# Shaping a minibinder against the methyltransferase RsmD

The target is RsmD from Bacteroidota, the enzyme that methylates guanine 966 of 16S ribosomal RNA.

Target sequence, possibly a single domain: MRITGGTLKGRRPKVSKSFKGRPTTDFGRESLFNLLRSRVDLEGASVLELFAGTGMVGLEFFSRGCASVVSVEKDPAAVRGMHGIARAWELDEWQIVRADAMGFVKKSLTQFDLVFADPPYDLPELTKIPEWVLEGSLLVPGGWFILEHGERTDVSHHAGFKETRKYGHVHFSLFKK

Starting minibinder, 78 residues: MKKFLSVAKAKDKKGDNVTLKLYKDGRFYEVEAYYENSDEIDYIYIEPNGNILDDGPSESMEKAIKEMVKKAREKEAQ

Computed backbone of the complex, before any changes:
């Protein structure tokens, strides 16, 4: 896997091989950031990445000029992998939190310009995530929430919903607070 | 630019010695935990207000971290 654009384009982080989750493809990440380019000003933004996995999406945010990223992941191997990348690439302002994502959302008192979530597609509470992010304190006024999901998920009824875009089997739904 | 702030001692969940090094990284604090019987370093995320959202620290470690952060916040307010 490689960074698909921005100041870190072409770099290949050493990601954890013991992580068992669904890694994003280079195409999927490139498609996400192409979608965001015309809709969201990423320069200087503070980002929360939920269900971070290998951390590739968080790295793409850095590469596109975000000022800080908080990555939340419960799998210890994935967390160690992200810390390894942060040290090797000398990335400051990348906070890597070992925690359950929904616990973090309910307990955190920090605000962000943008929240991205890539939950397991079979997560029972998946369709409630937009409500928890948008109604809580995680987003600044006018902030964006982006949810990656599968074909069978419909979140278009939530307040703040703007659009859903499909790239192969992957869908991104965008919400504005 | 991760900035070193302080160091303290604590006990892990087994009662073994742990050295805690507190840093400031942007808006957040981070603790590096050095365990007596391991070469691995744990990293502990701390919100600006002192909340510890990571689930790994022992009770002794949490108490020490909260005191370290309290002192750091007081010094920043001067």
């Amino acid at each position: 896997m490689r960074i698909t654009g921005g100041t870190l384009k072409g770099r290949r982080p050493k990601v954890s091989k013991s992580f068992k989750g669904r890694p994003t493809t280079d195409f999927g990440r490139e498609s996400l950031f192409n979608l965001l380019r015309s809709r969201v000003d990423l320069e200087g933004a503070s980002v929360l990445e939920l269900f971070a996995g290998t951390g590739m999406v968080g790295l793409e945010f850095f590469s596109r000029g975000c000022a800080s990223v908080v990555s939340v992941e419960k799998d210890p191997a994935a967390v160690r992998g992200m810390h390894g990348i942060a040290r090797a690439w000398e990335l400051d302002e990348w906070q890597i939190v070992r925690a359950d994502a929904m616990g973090f959302v309910k307990k955190s008192l920090t605000q962000f310009d943008l929240v991205f979530a890539d939950p397991p597609y079979d997560l029972p509470e998946l369709t409630k995530i937009p409500e928890w992010v948008l109604e809580g304190s995680l987003l600044v006024p006018g902030g964006w929430f982006i949810l990656e999901h599968g074909e069978r998920t419909d979140v278009s009824h939530h307040a703040g919903f703007k659009e859903t875009r499909k790239y192969g089997h992957v869908h991104f739904s965008l919400f504005k607070k | 630019m991760k900035k070193f702030l302080s160091v303290a001692k604590a006990k892990d969940k087994k009662g073994d010695n742990v050295t805690l090094k507190l840093y400031k990284d942007g808006r957040f604090y981070e603790v590096e935990a050095y365990y007596e019987n391991s070469d691995e370093i744990d990293y502990i995320y701390i919100e600006p207000n002192g909340n510890i959202l990571d689930d790994g620290p022992s009770e002794s470690m949490e108490k020490a971290i909260k005191e370290m952060v309290k002192k750091a916040r007081e010094k920043e307010a001067q």

The site spans the target's strand residues Val70 and Trp94 to Arg98, with Phe104 and Lys107 on a neighbouring helix. Around them lie the acidic pair Asp92 and Glu93, a loop from Ser108 to Phe112, and a helix bearing Arg80, His83 and Arg87.

Every structure and binding effect here is computed, not measured. Each mutant alters the binder and is compared with the working design, the best one so far.

## Around the acidic pair and the rim

How does a mutant with lysine in place of Asp25 stack up against the starting design?

Prediction: Far ahead of it. Asp25, on the binder's second strand, hydrogen-bonds to the target's Gln95 and Glu93 backbone, but sits near the negative charges of Asp92 and Glu93. Lysine gives up those bonds and still rests against Gln95, while the binder's Phe28 loses contact with target Val70. Relief of charge repulsion probably outweighs these losses. This mutant becomes the working design.

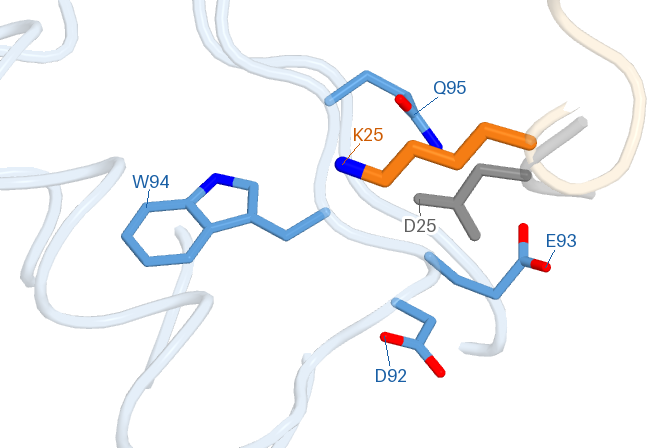
Lysine (orange) in place of Asp25 (gray), with target residues Asp92, Glu93, Trp94 and Gln95 in blue. Each close-up shows one of several predicted models, with close polar atoms joined by dashes; a bond that most other predictions lack is treated as absent in the text.

Would leucine in place of Lys25, together with glutamine in place of Glu40, be worth keeping?

Prediction: No, modelled binding declines. Leucine only grazes the target's Asp92 and Gln95. At binder loop position 40, a salt bridge to target Arg80 gives way to a hydrogen bond and packing. Each mutation removes a charge that suits its surroundings, so either could be responsible.

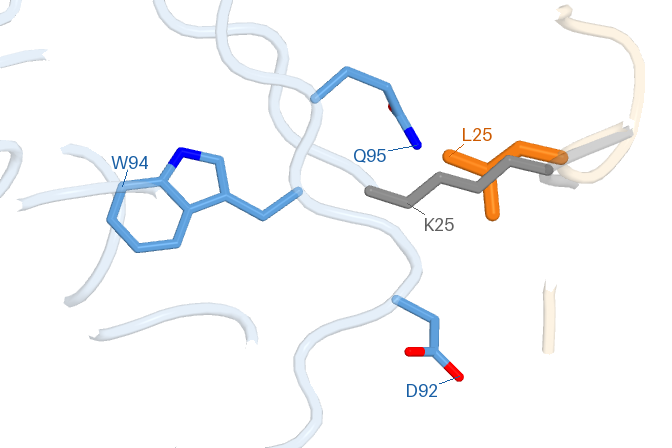
Leucine in place of Lys25, beside target Asp92, Trp94 and Gln95.

Should we expect asparagine in place of Met1 and phenylalanine in place of Asn51 to leave binding intact, or change it?

Prediction: Change it, for the worse. Met1 bonds to target Asp92 through its backbone, and asparagine still bonds there and adds packing. Loop residue Asn51 hydrogen-bonds to the target's Lys107 backbone, which a phenyl ring cannot do. The binder's Phe28 and Tyr43 gain packing, but its Asp55 loses hold of target Ala99 and Asp100. The lost loop contacts may be the cause, though the mutations are not tested separately.

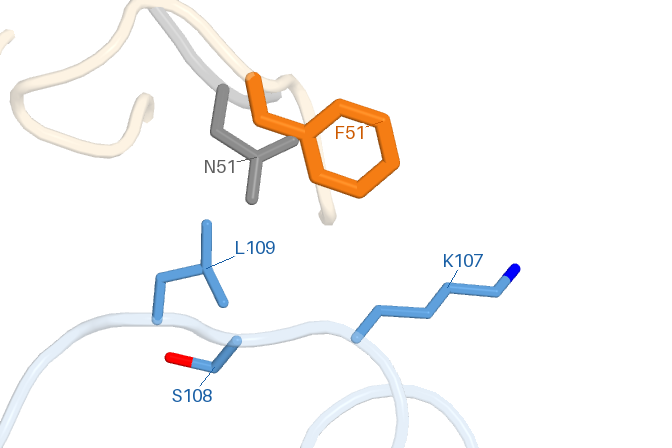
Phenylalanine in place of Asn51, beside target Lys107, Ser108 and Leu109.

## The Arg98 strand and the Ser108 loop

Is a mutant with glutamate in place of Asp55 worth pursuing?

Prediction: Not for binding, which is computed to stay about the same. Either acid in this binder loop pairs backbone to backbone with target Arg98, lies against Ala99 and bonds to the Asp100 backbone. The longer glutamate adds packing on Asp100 to no evident benefit, so Asp55 stays.

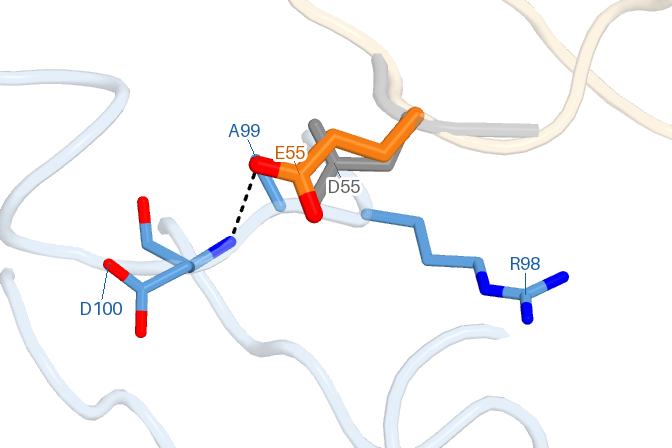
Glutamate in place of Asp55, with target Arg98, Ala99 and Asp100.

Are tyrosine in place of Phe28 and lysine in place of Asp54 likely to hurt the interaction or help it?

Prediction: They likely hurt it badly. Phe28, on the binder's third strand, lies against target Gln95 and Thr110. Loop residue Asp54 touches target Val97 and hydrogen-bonds to the Arg98 backbone. The mutant cannot be placed reliably on the target, so contacts cannot tell us whether the added hydroxyl or the reversed charge is to blame.

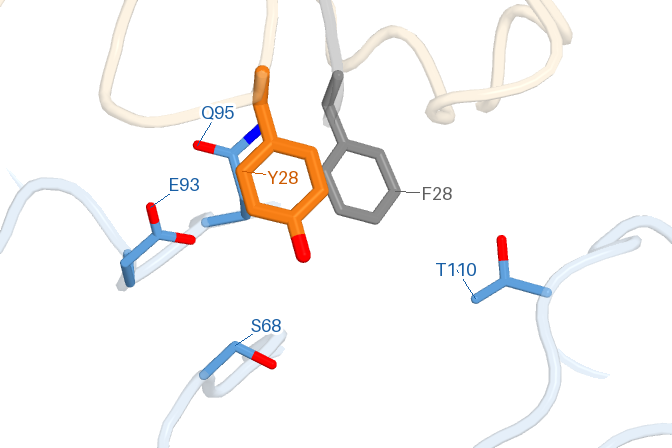
Tyrosine in place of Phe28, with target Ser68, Glu93, Gln95 and Thr110.

How does isoleucine in place of Asp54 compare with the working design?

Prediction: Far behind it. No dependable arrangement of the complex emerges, so a mutation at position 54 alone is enough for a large loss. Isoleucine might suit the target's hydrophobic Val97, but its side chain cannot hydrogen-bond to the Arg98 backbone, which plausibly matters more.

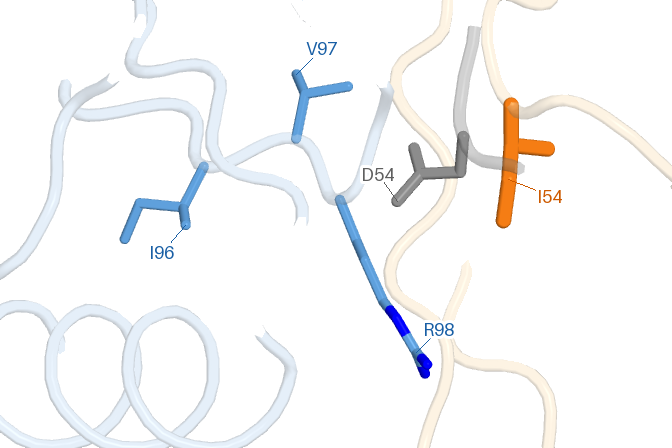
Isoleucine in place of Asp54, near target Ile96, Val97 and Arg98.

If we adopted isoleucine in place of Glu47, would it be worth keeping?

Prediction: No, expected binding falls sharply. From its binder loop, Glu47 hydrogen-bonds to the target's Ser108 and Thr110 side chains and to the backbone of Leu109 and Thr110. Hydroxyls and backbone amides are natural partners for a carboxylate, and a hydrocarbon presumably leaves them unsatisfied. Where this mutant sits on the target is uncertain.

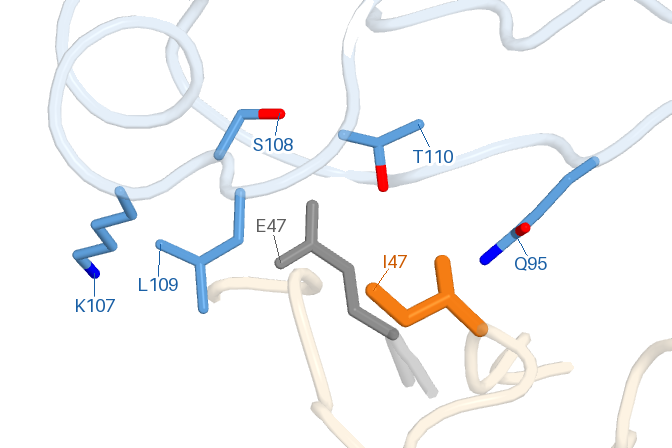
Isoleucine in place of Glu47, near target Ser108, Leu109 and Thr110.

Does tyrosine in place of Asp54 leave binding intact, or change it?

Prediction: It changes it, much for the worse. Tyrosine leans on target Arg98 and hydrogen-bonds to it, but aspartate's bond to that residue's backbone is gone, as is its contact with Val97. Reaching Arg98 in another way apparently cannot replace a short acid fitted against the main chain.

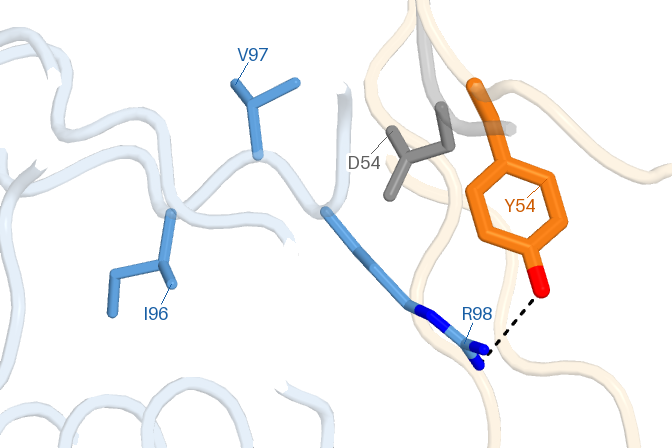
Tyrosine in place of Asp54, with target Ile96, Val97 and Arg98.

Is glutamine in place of Glu47 worth pursuing?

Prediction: No, it is modelled to bind far worse. Glutamine keeps the bonds to target Ser108, Thr110 and the Leu109 backbone, but loses the Thr110 backbone bond and the packing on Ser108 and Leu109. Because the two side chains are nearly the same shape, the result points to the charged carboxylate, a stronger hydrogen-bond acceptor than an amide.

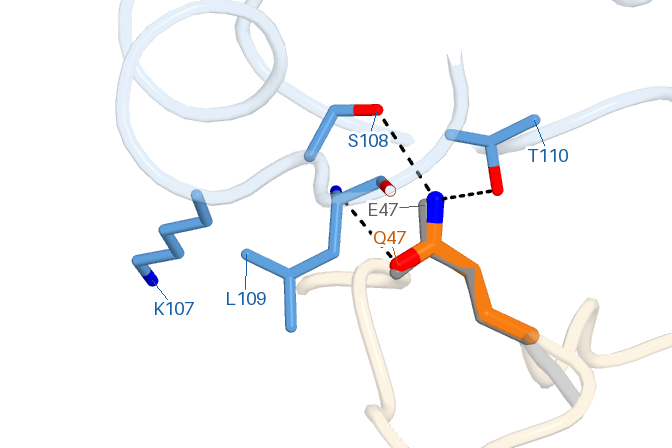
Glutamine in place of Glu47, with target Lys107 through Thr110.

## The Phe104 helix and its flanks

Is histidine in place of Leu53 likely to hurt the interaction or help it?

Prediction: It likely hurts. Both side chains reach from a binder loop to target Phe104, Lys107 and Ser108, but polar histidine may be poorer at covering that largely nonpolar patch. The binder's Asn51 and Asp55 also lose their bonds to the backbone of target Lys107 and Asp100, and contacts gained by its Arg27 and Phe28 do not appear to compensate.

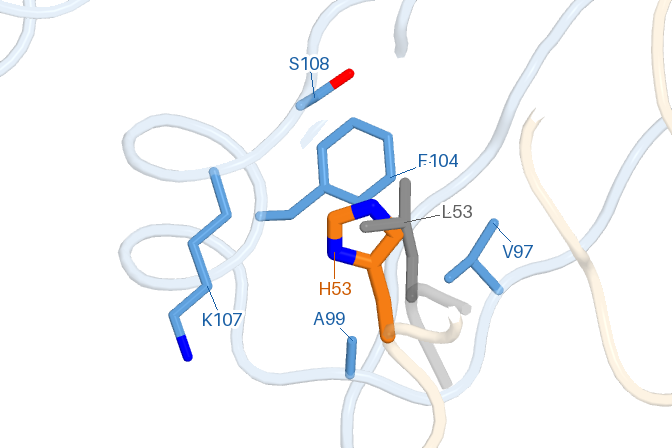
Histidine in place of Leu53, with target Val97, Phe104, Lys107 and Ser108.

How does a mutant with glycine in place of Asn49 and methionine in place of Leu53 stack up?

Prediction: Ahead of the working design. Loop residue Asn49 only brushes target Leu109, and glycine makes no lasting contact. Methionine covers the same target residues as leucine, while the backbone of binder Ile52 gains a hydrogen bond to target Lys107. A flexible hydrophobic chain may fit better, or glycine may let the loop settle; we cannot credit either alone. Both mutations are carried forward.

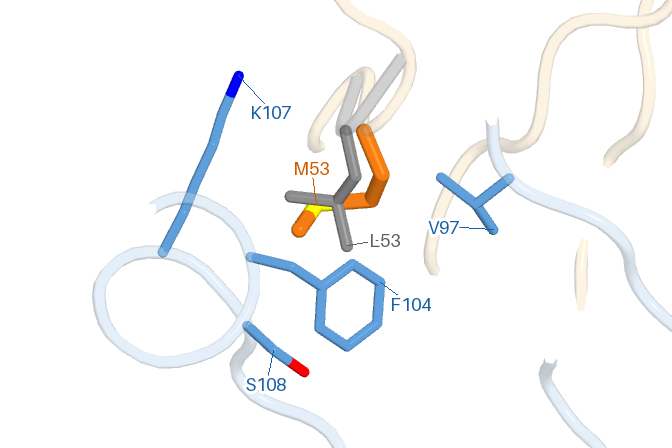
Methionine in place of Leu53, with target Val97, Phe104, Lys107 and Ser108.

Would serine in place of Glu47 be worth keeping?

Prediction: No, computed binding drops steeply. Glutamate bonds to target Ser108, Thr110 and the Leu109 backbone, whereas serine holds no consistent contact. Though polar, it is probably too short to span the gap. The binder's Lys25 also comes away from target Gln95.

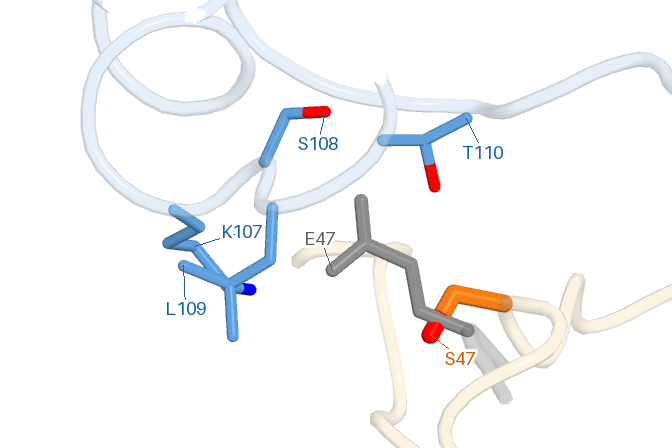
Serine in place of Glu47, with target Lys107 through Thr110.

Should aspartate in place of Glu47, with valine in place of Ile52, leave binding intact or change it?

Prediction: Change it, greatly for the worse. Valine preserves the loop's backbone bond to target Lys107, but aspartate merely skims Thr110, making none of glutamate's hydrogen bonds. Binder Lys25 again leaves target Gln95, while binder Arg27 gains a salt bridge to target Glu93, as it does in the serine mutant. The shorter acid is the likelier cause, although valine is not tested alone.

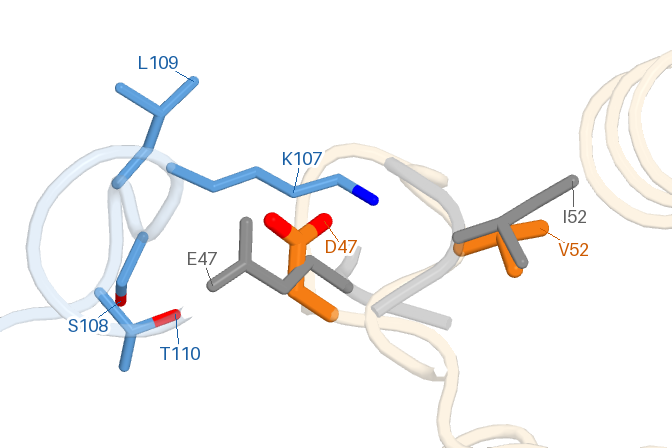
Aspartate in place of Glu47 and valine in place of Ile52, with target Lys107 through Thr110.

Is tyrosine in place of Asp54 worth pursuing now that the binder carries Gly49 and Met53?

Prediction: No, it is expected to bind far worse. Tyrosine loses aspartate's contacts with target Val97 and Arg98 and only just reaches Lys107. Binder Asn51 gains packing on target Leu109, but binder Asp55 loses its backbone pairing with target Arg98. The bulky ring may be prying this loop off the strand.

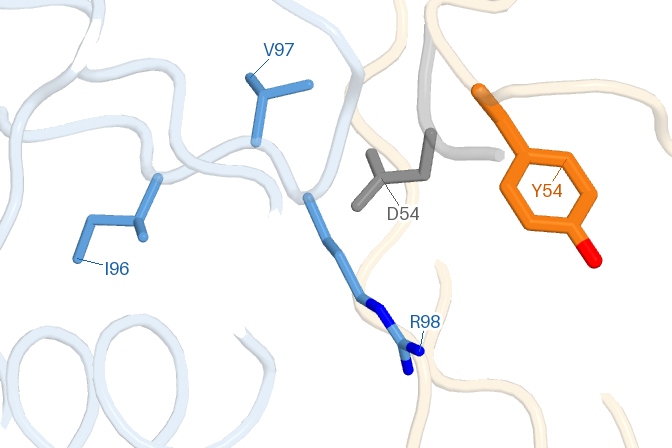
Tyrosine in place of Asp54, beside target Ile96, Val97 and Arg98.

Is tyrosine in place of Glu47 likely to hurt the interaction or help it?

Prediction: It likely hurts severely. There is no trustworthy placement from which to read new contacts. A large, neutral ring presumably cannot reproduce glutamate's bonds to the target's Ser108 loop.

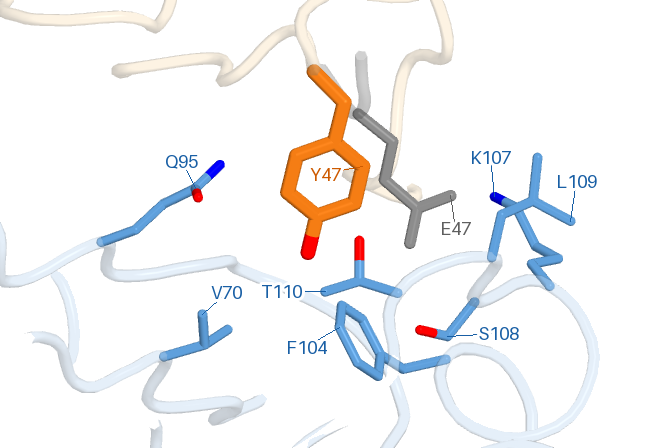
Tyrosine in place of Glu47, with target Phe104, Ser108, Leu109 and Thr110.

## The sheet face around Val70

How does phenylalanine in place of Tyr45 measure up against the working design?

Prediction: Ahead of it. On the binder's fourth strand, tyrosine lies across target Gln95, Val97 and Phe104. Phenylalanine keeps those contacts and also reaches Val70, as does the binder's Phe28. Removing the hydroxyl probably lets the ring nestle into this mostly hydrophobic surface. The mutation joins the working design.

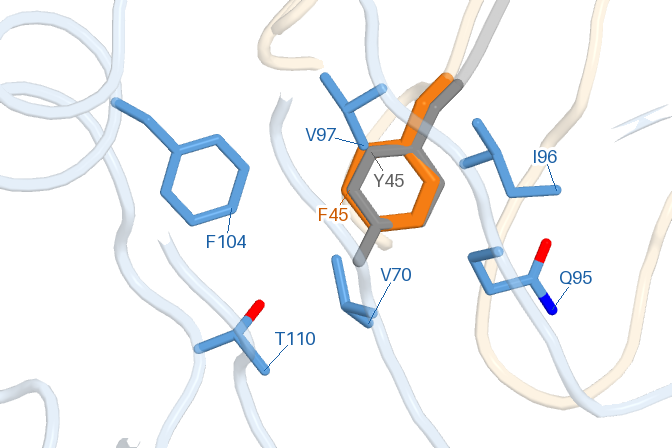
Phenylalanine in place of Tyr45, with target Val70, Gln95, Val97 and Phe104.

If we adopted lysine in place of Arg27, would it be worth keeping?

Prediction: Not especially; modelled binding barely changes. This loop arginine has only glancing contact with target Ser46, Thr110, Gln111 and Phe112, and lysine only with Thr110. Although binder Phe28 slips off target Val70, swapping positive side chains at such a loosely engaged position seems to matter little. Arg27 stays.

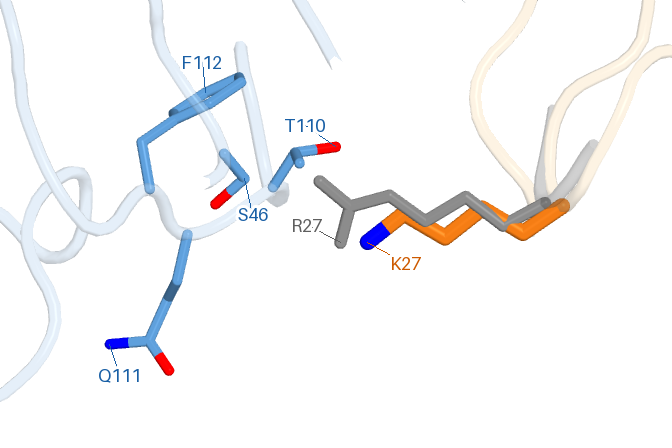
Lysine in place of Arg27, with target Ser46, Thr110, Gln111 and Phe112.

## The whole interface

The best design overall has lysine in place of Asp25, phenylalanine in place of Tyr45, glycine in place of Asn49 and methionine in place of Leu53. It is predicted to bind far better than the starting design, and its interface is modelled with confidence.

Final sequence: MKKFLSVAKAKDKKGDNVTLKLYKKGRFYEVEAYYENSDEIDYIFIEPGGNIMDDGPSESMEKAIKEMVKKAREKEAQ

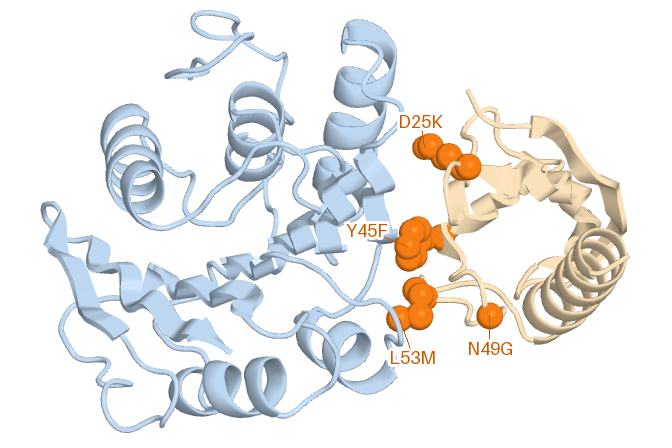
The final complex, with the target in pale blue, the binder in pale orange and side chains that differ from the start as orange spheres.

What, then, does this target want? The predictions favor two acidic anchors on the binder: Glu47, long enough to reach the hydroxyls and backbone of the target's Ser108 loop, and Asp54, set against the target's Arg98 backbone. Every mutant that replaces either fares far worse.

They also favor nonpolar side chains over the target's Val70, Val97 and Phe104, supplied by the binder's Phe28, Phe45 and Met53, the last tested only alongside Gly49. At the rim they favor complementary charge, with binder Lys25 near the target's acidic pair and, less certainly, binder Glu40 facing target Arg80. Binder positions 27 and 55 tolerate the swaps that preserve their charge.

The predictions argue against an acid at binder position 25, polar groups on the side chains at 45 and 53, and any shortening, neutralizing or enlarging of the anchors like that tried here.